Student: This site on an ImmA/IrrE family metallo-endopeptidase from Macrococcus is mostly helical, and mixes hydrophobic side chains with charged and polar ones. How does a 65-residue minibinder cover the former while accommodating the latter?

The target sequence is: MEFTYDELFSPFVMKRLDTINLSDLIVPIDGEYQIDVVSICNKLNLNIEYGDYPYSGQCDKENNTIFVNKFEAPVRQRFTIAHELGHYVLNHSGKPFRISDPNKYLINQHIERLANKFAAELLMPRKLMIHLLLKYIESNNWDSNELTDRQIDQLTKSVATELKVSKEALTYRIANERIFN

The starting binder is: MKKFLIQKFLAFIDEYKETDKIDEKVLEAYVRQFRKLGLSKFFKENLLHHFPKELQEKAKKILSE

Backbone model:
């Protein structure tokens, strides 16, 4: 089964990417299932610079540039790009340091939560996660109605590898979406 | 009190940004709560910019009452 990105993304993500055409980006039937976050950034004319930085990532909205620490693992870098893209499309005017006001701290916590939500929903679309989970359940001849905790853990690890996200991120995403309820 | 008000209002902003719909009477009620708790300056500096300019002017009027 082949998906176009506009068929995959949540309303939250789609609204933030409504200025670009996503119908020419696909997840193929065979091959690489991970979301091409770099191509999305390119469609937004957003530059990505890999460098030796004292942080994992940063978004410079004025110069349309995302900075990524080049020494972090690729899976981590992909999440960082998606997170900083979230700040960009959500119009976060980032001043993440200088939070001495408890009330401003609450706003910054909310901003980070939204950027994390954007990154998670971009990299791990519900429809794509379910497709891959079902693919692995079928290939193992398991009963989708009677999965053990060990089987769920193995599915999570396999799908995280396919999506090129951390197992921890996918575990949280699955729980939040109540996929194995 | 202030924490819960801010958190609830941030959720109100989220709903507006997702739906492009604002219940203006609910917005005005929130603005009065920020004023009542002594958060008028905080609101103007950190939260007001999320809204269309017409509603920004209405909110400023309420904050100065």
């Amino acid at each position: 089964m082949e998906f176009t990105y506009d068929e995959l993304f949540s309303p939250f993500v789609m609204k933030r990417l409504d200025t670009i055409n996503l119908s020419d980006l696909i997840v193929p039937i065979d091959g690489e299932y991970q979301i091409d976050v770099v191509s999305i950034c390119n469609k937004l004319n957003l530059n990505i610079e890999y460098g030796d930085y004292p942080y994992s990532g940063q978004c410079d909205k004025e110069n349309n540039t995302i900075f990524v620490n080049k020494f972090e693992a690729p899976v981590r870098q992909r999440f960082t790009i998606a997170h900083e893209l979230g700040h960009y499309v959500l119009n976060h005017s980032g001043k993440p340091f200088r939070i001495s006001d408890p009330n401003k701290y609450l706003i910054n916590q909310h901003i980070e939560r939204l950027a994390n939500k954007f990154a998670a929903e971009l990299l791990m679309p519900r429809k794509l996660m379910i497709h891959l989970l079902l693919k692995y359940i079928e290939s193992n001849n398991w009963d989708s109605n009677e999965l053990t905790d060990r089987q769920i853990d193995q599915l999570t690890k396999s799908v995280a590898t396919e999506l090129k996200v951390s197992k921890e991120a996918l575990t949280y995403r699955i729980a939040n979406e109540r996929i194995f309820n | 009190m202030k924490k819960f008000l801010i958190q609830k209002f941030l959720a109100f902003i989220d709903e507006y940004k997702e739906t492009d719909k604002i219940d203006e009477k609910v917005l005005e009620a929130y603005v009065r709560q920020f004023r009542k708790l002594g958060l008028s300056k905080f609101f103007k500096e950190n939260l007001l910019h999320h809204f269309p300019k017409e509603l920004q002017e209405k909110a400023k009027k309420i904050l100065s009452e």

Tutor: Every structure and binding effect here is computed by a predictive model rather than measured. The starting binder meets the target mainly through helices 1 and 3. Each trial edits the best design so far, called the reference, and is compared with it.

Student: What does K17L do? That lysine in binder helix 1 only grazes target K15 and R16.

Tutor: The design ranks better and becomes the reference. L17 rests against target F12, R16 and L114, with a backbone hydrogen bond to R16. Leucine probably suits this largely nonpolar patch better than a charged side chain. Binder E18 also gains a salt bridge to target K117, though near the like charge of target E121.

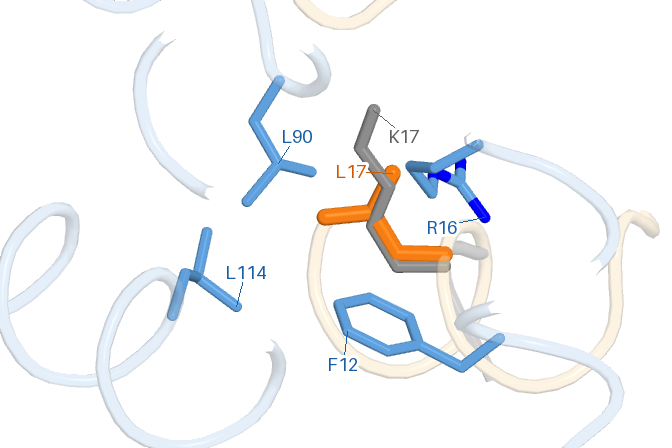
K17L beside target F12, R16, L90 and L114, with the old side chain gray (overlaid on the new pose), the new one orange and target residues blue. Dashes in these pictures mark polar contacts in a single prediction; the text counts only contacts that most of the models share.

Student: What about L10S, D14E and L17D, all in helix 1? L10 touches target H110, D14 hydrogen-bonds to H110 and pairs with target R113, and L17 covers the patch you describe.

Tutor: This ranks far worse. The model finds no reliable placement for the binder. Replacing two leucines with polar residues plausibly costs hydrophobic contact, but the three effects cannot be separated.

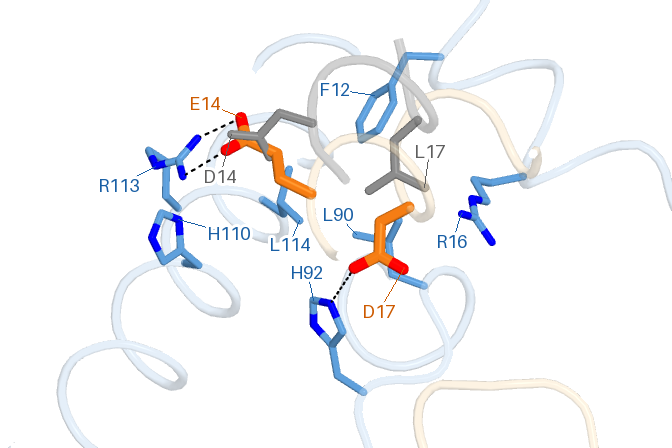
L17D and D14E, with target residues including F12, H110, R113 and L114.

Student: And L17A alone, shortening the leucine that meets target F12, R16 and L114?

Tutor: Predicted affinity falls sharply, and no dependable complex emerges. Alanine is nonpolar and favors helices, so the likely trouble is that its methyl group cannot reach across the patch.

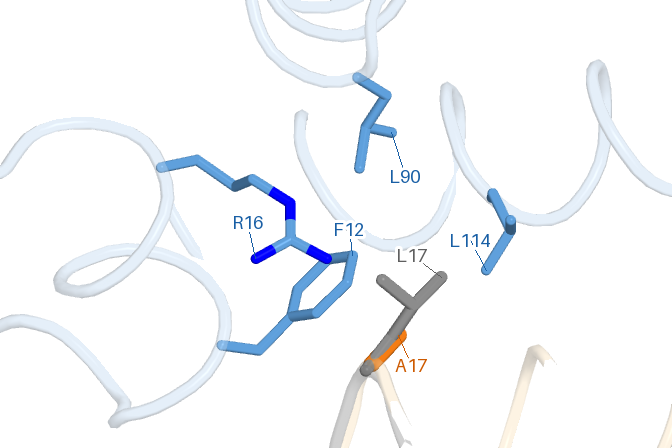
L17A beside target F12, R16, L90 and L114.

Student: Suppose K3Y, L17T and F42T come together. K3 in helix 1 touches target L106, L17 sits on its patch, and F42 in helix 3 meets target N103, K104 and I107.

Tutor: By the model, that design is much less likely to bind. Its position is uncertain. Both threonines remove nonpolar surface, which may weaken the contacts of both helices at once.

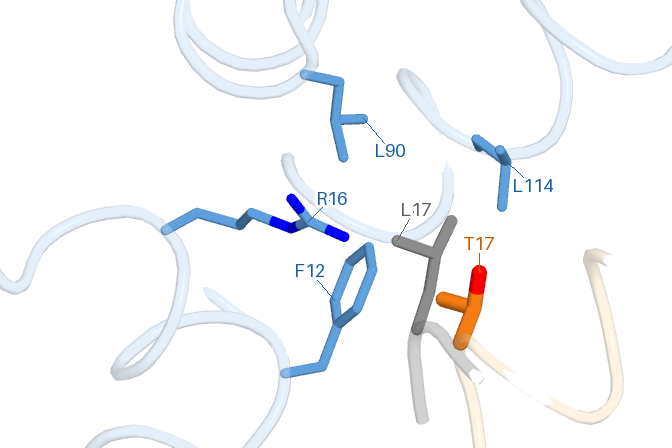
L17T beside target F12, R16, L90 and L114.

Student: How about L10T, D20Y and F42W? L10 contacts target H110, loop residue D20 forms a salt bridge with target K15, and F42 lies against target N103, K104 and I107.

Tutor: The combination is predicted to be very damaging. There is no trustworthy pose to inspect, so lost packing at binder position 10 and crowding at 42 are only possibilities.

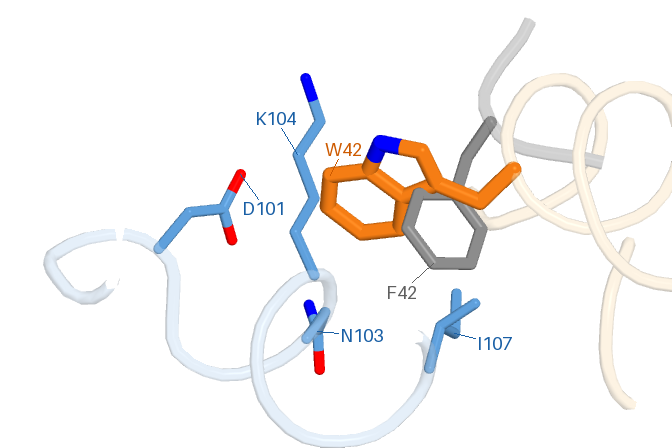
F42W beside target D101, N103, K104 and I107.

Student: What if F42W accompanies L47F and H50F? F42 and its helix 3 neighbor L47 both touch target I107, while loop residue H50 just brushes target H92, H110 and L114.

Tutor: It ranks far below the reference, with no convincing bound arrangement. Three larger side chains may be too bulky here. Both trials containing F42W fare badly, but neither isolates it.

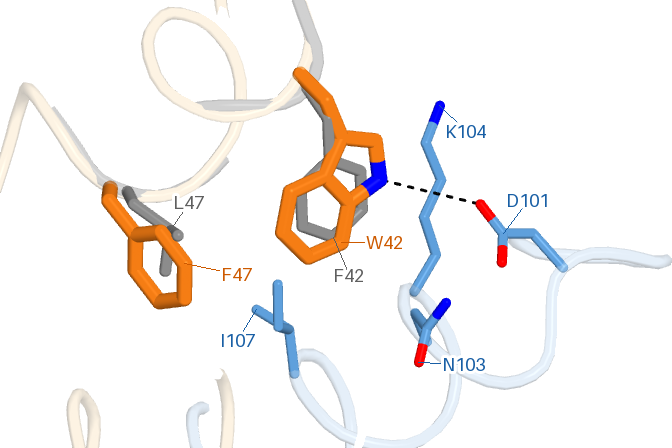
F42W and L47F beside target D101, N103, K104 and I107.

Student: What happens with I6R, L17E and F42V? I6 in helix 1 touches target N103 and L106, while L17 and F42 have the same partners as before.

Tutor: Predicted affinity drops steeply, and the model cannot settle on a pose. Two nonpolar contacts become charged and another shrinks. Burying those charges probably costs favorable interactions with water.

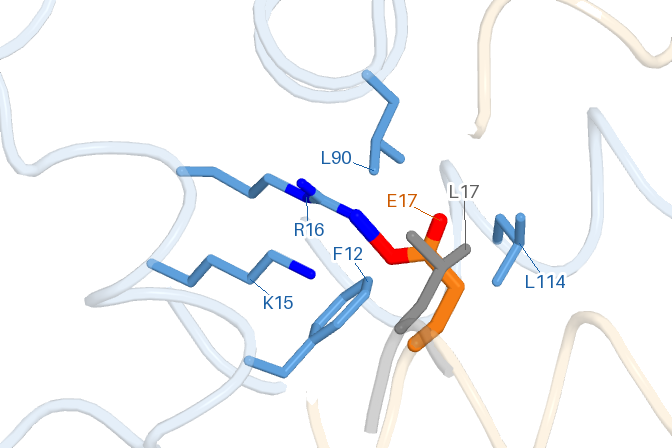
L17E beside target F12, K15, R16, L90 and L114.

Student: And Q7K, D20G and F51Y? Q7 in helix 1 touches target L106, D20 pairs with target K15, and loop residue F51 has no consistent partner.

Tutor: These are predicted to be advantageous together, and all enter the reference. K7 still touches L106, and G20 gives up the salt bridge. Y51 packs against and hydrogen-bonds to target H110, and makes a backbone hydrogen bond to target N91. Binder P52 now touches target R16, and binder E54 forms a salt bridge with it. Tyrosine's hydroxyl may help anchor the loop, although the gain belongs to the set.

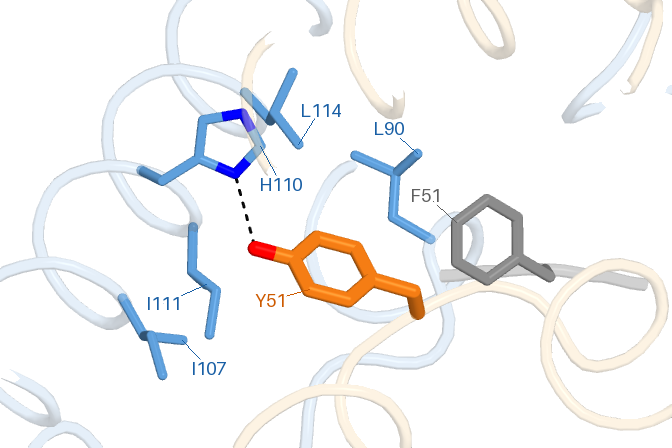
F51Y, with the old binder overlaid on the new pose, beside target L90, I107, H110, I111 and L114.

Student: What does H50I do? In this reference, H50 hydrogen-bonds to target S93 and touches target I111.

Tutor: The design ranks far worse. Isoleucine only skims target H92 and I111, and binder Y51 loses both hydrogen bonds. Histidine's flat, polar ring probably seats the loop in a way that a branched hydrocarbon cannot.

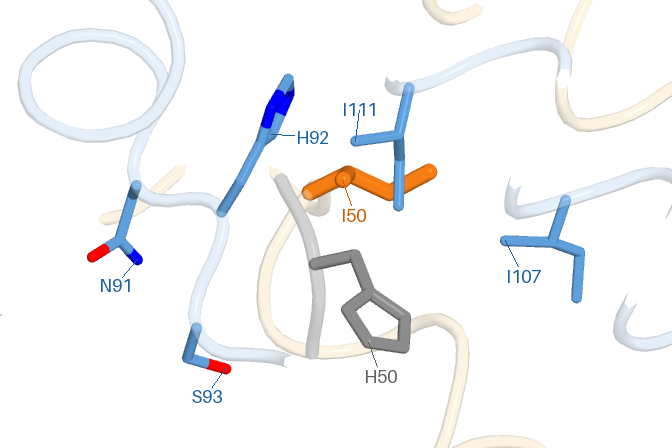
H50I beside target N91, H92, S93, I107 and I111.

Student: How do L10F, E18D and H49E fare? L10 touches target H110, E18 in helix 1 pairs with target K117, and loop residue H49 scarcely reaches target N91.

Tutor: Predicted affinity rises, and this becomes the reference. F10 spans target L106, I107 and H110. D18 keeps the salt bridge and remains near target E121, while E49 still hardly meets N91. The broader aromatic contact is a plausible explanation, though F10 is not tested alone.

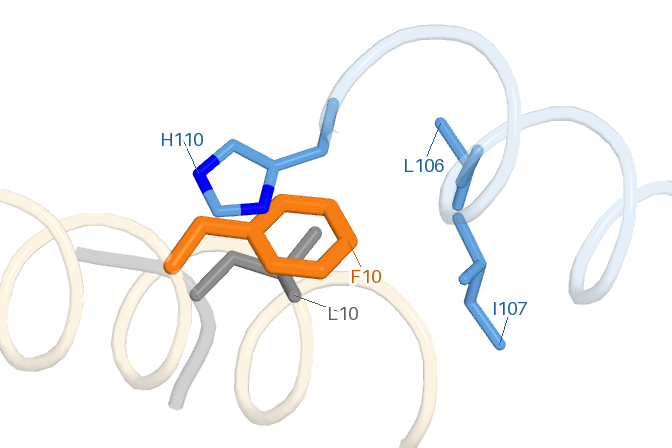
L10F beside target L106, I107 and H110.

Student: What about I6V, L17F and L47M? I6 touches target N103, L17 now lies against target F12, L90 and L114, and L47 meets target I107.

Tutor: That design is far less likely to bind, by the model. F17 and M47 keep the same partners, but V6 makes only glancing contact. Binder H50 loses target I107, and binder Y51 loses target I111 and L114. Changes in shape may disturb the loop even when every replacement is hydrophobic.

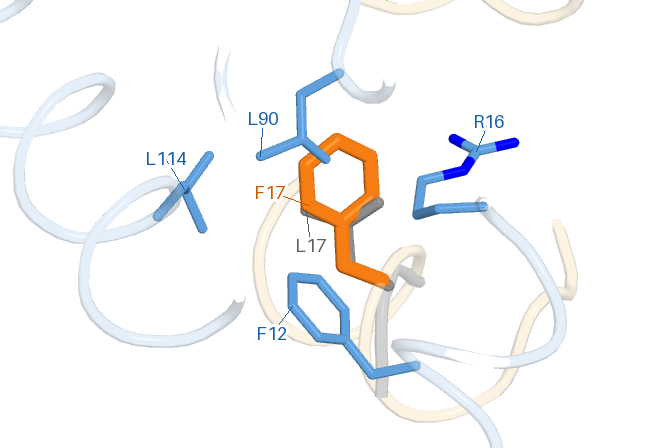
L17F beside target F12, R16, L90 and L114.

Student: And K3M, D14W and K53Q? K3 touches target L106, D14 bonds with target H110 and R113, and K53 in helix 4 rests on target N91.

Tutor: They are predicted to be highly damaging. W14 lies against target R113, L114 and K117 but makes neither of aspartate's polar bonds. M3 has only faint contacts, and Q53 has no steady one. Added bulk seems a poor substitute for matched polar groups, though any of the edits could contribute.

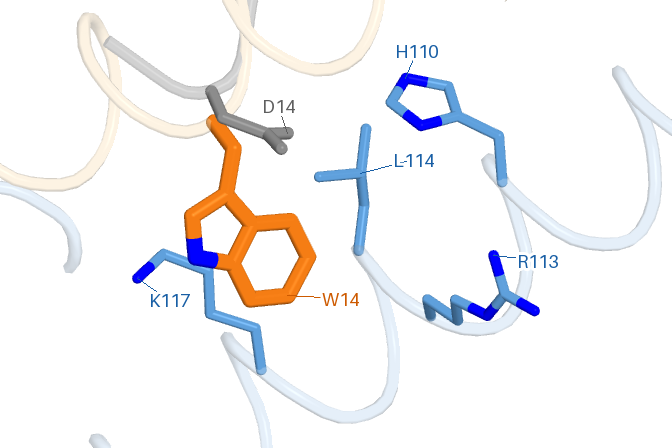
D14W beside target H110, R113, L114 and K117.

Student: What follows from I13R, D14E and E54K? I13 in helix 1 touches target H110, D14 engages target H110 and R113, and E54 in helix 4 pairs with target R16.

Tutor: The result ranks far worse, and the binder shifts. R13 hydrogen-bonds to H110, while E14 keeps the R113 salt bridge but loses its bond to H110. K54 has no stable partner. Reversing a charge beside R16 and lengthening side chains near H110 could both favor that displacement.

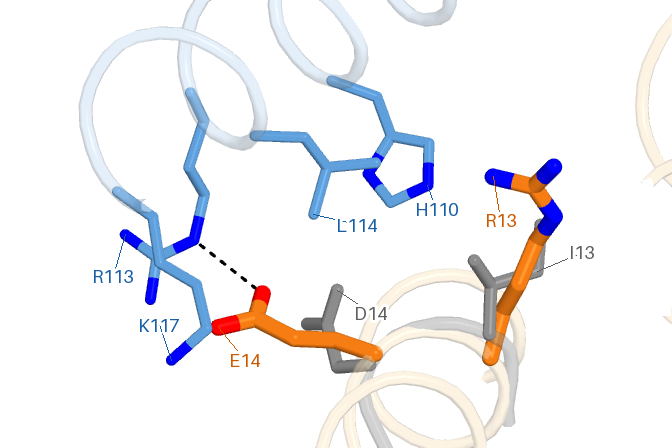
D14E and I13R beside target H110, R113, L114 and K117.

Student: What does L17F do alone, replacing the leucine against target F12, L90 and L114?

Tutor: It ranks worse, though by less than when combined with I6V and L47M. F17 touches the same residues, but binder H50 loses target S93 and binder Y51 loses its backbone bond to target N91. The larger ring may alter how the binder sits, at the loop's expense.

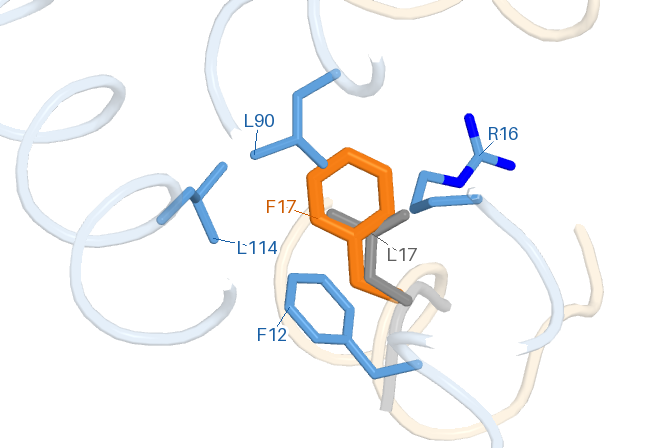
L17F beside target F12, R16, L90 and L114.

Student: And H50I in the present reference, where H50 nestles against target S93, F97 and I107?

Tutor: Predicted affinity falls a long way. I50 touches target I111 instead, while binder Y51 loses I111 and binder P52 loses target L90. In both backgrounds, isoleucine appears to upset the fit of the surrounding loop.

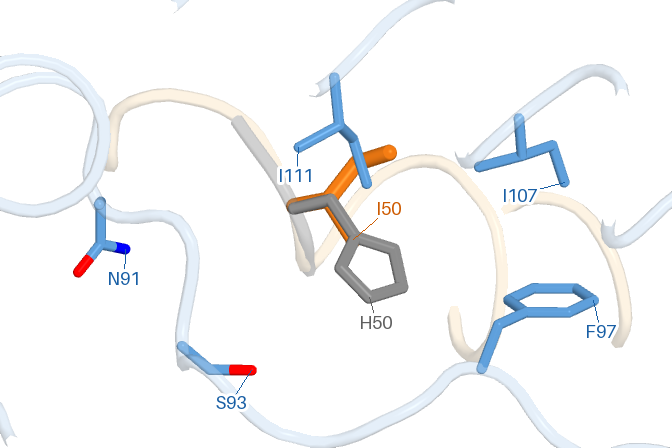
H50I beside target N91, S93, F97, I107 and I111.

Student: Which design is best overall?

Tutor: The one carrying K17L, Q7K, D20G, F51Y, L10F, E18D and H49E. It ranks far better than the start, and its interface is confidently predicted.

Its sequence is: MKKFLIKKFFAFIDEYLDTGKIDEKVLEAYVRQFRKLGLSKFFKENLLEHYPKELQEKAKKILSE

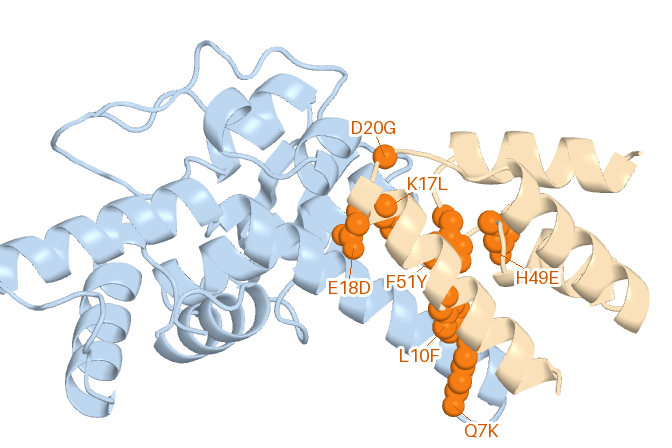
The final complex, with the target pale blue, the binder pale orange and side chains that differ from the start as orange spheres.

Student: So what does this target want from a binder?

Tutor: The predictions favor fitted hydrophobic contacts bordered by polar bonds. The clearest evidence is for leucine at binder position 17, against target F12, L90 and L114, and for histidine over isoleucine at 50, beside target S93.

Combined edits support an aromatic ring at binder position 10, over target L106, I107 and H110, and tyrosine at 51, hydrogen-bonding to H110. They also favor keeping binder I6, F42 and L47 around target N103 and I107. Acidic residues at binder positions 14, 18 and 54 complement target R113, K117 and R16, respectively.

The predictions argue against shrinking or enlarging L17 and against disturbing the loop around H50. With less certainty, since those edits come in groups, they also disfavor making the nonpolar contacts polar, adding bulk to helix 3, and removing the acids at 14 and 54.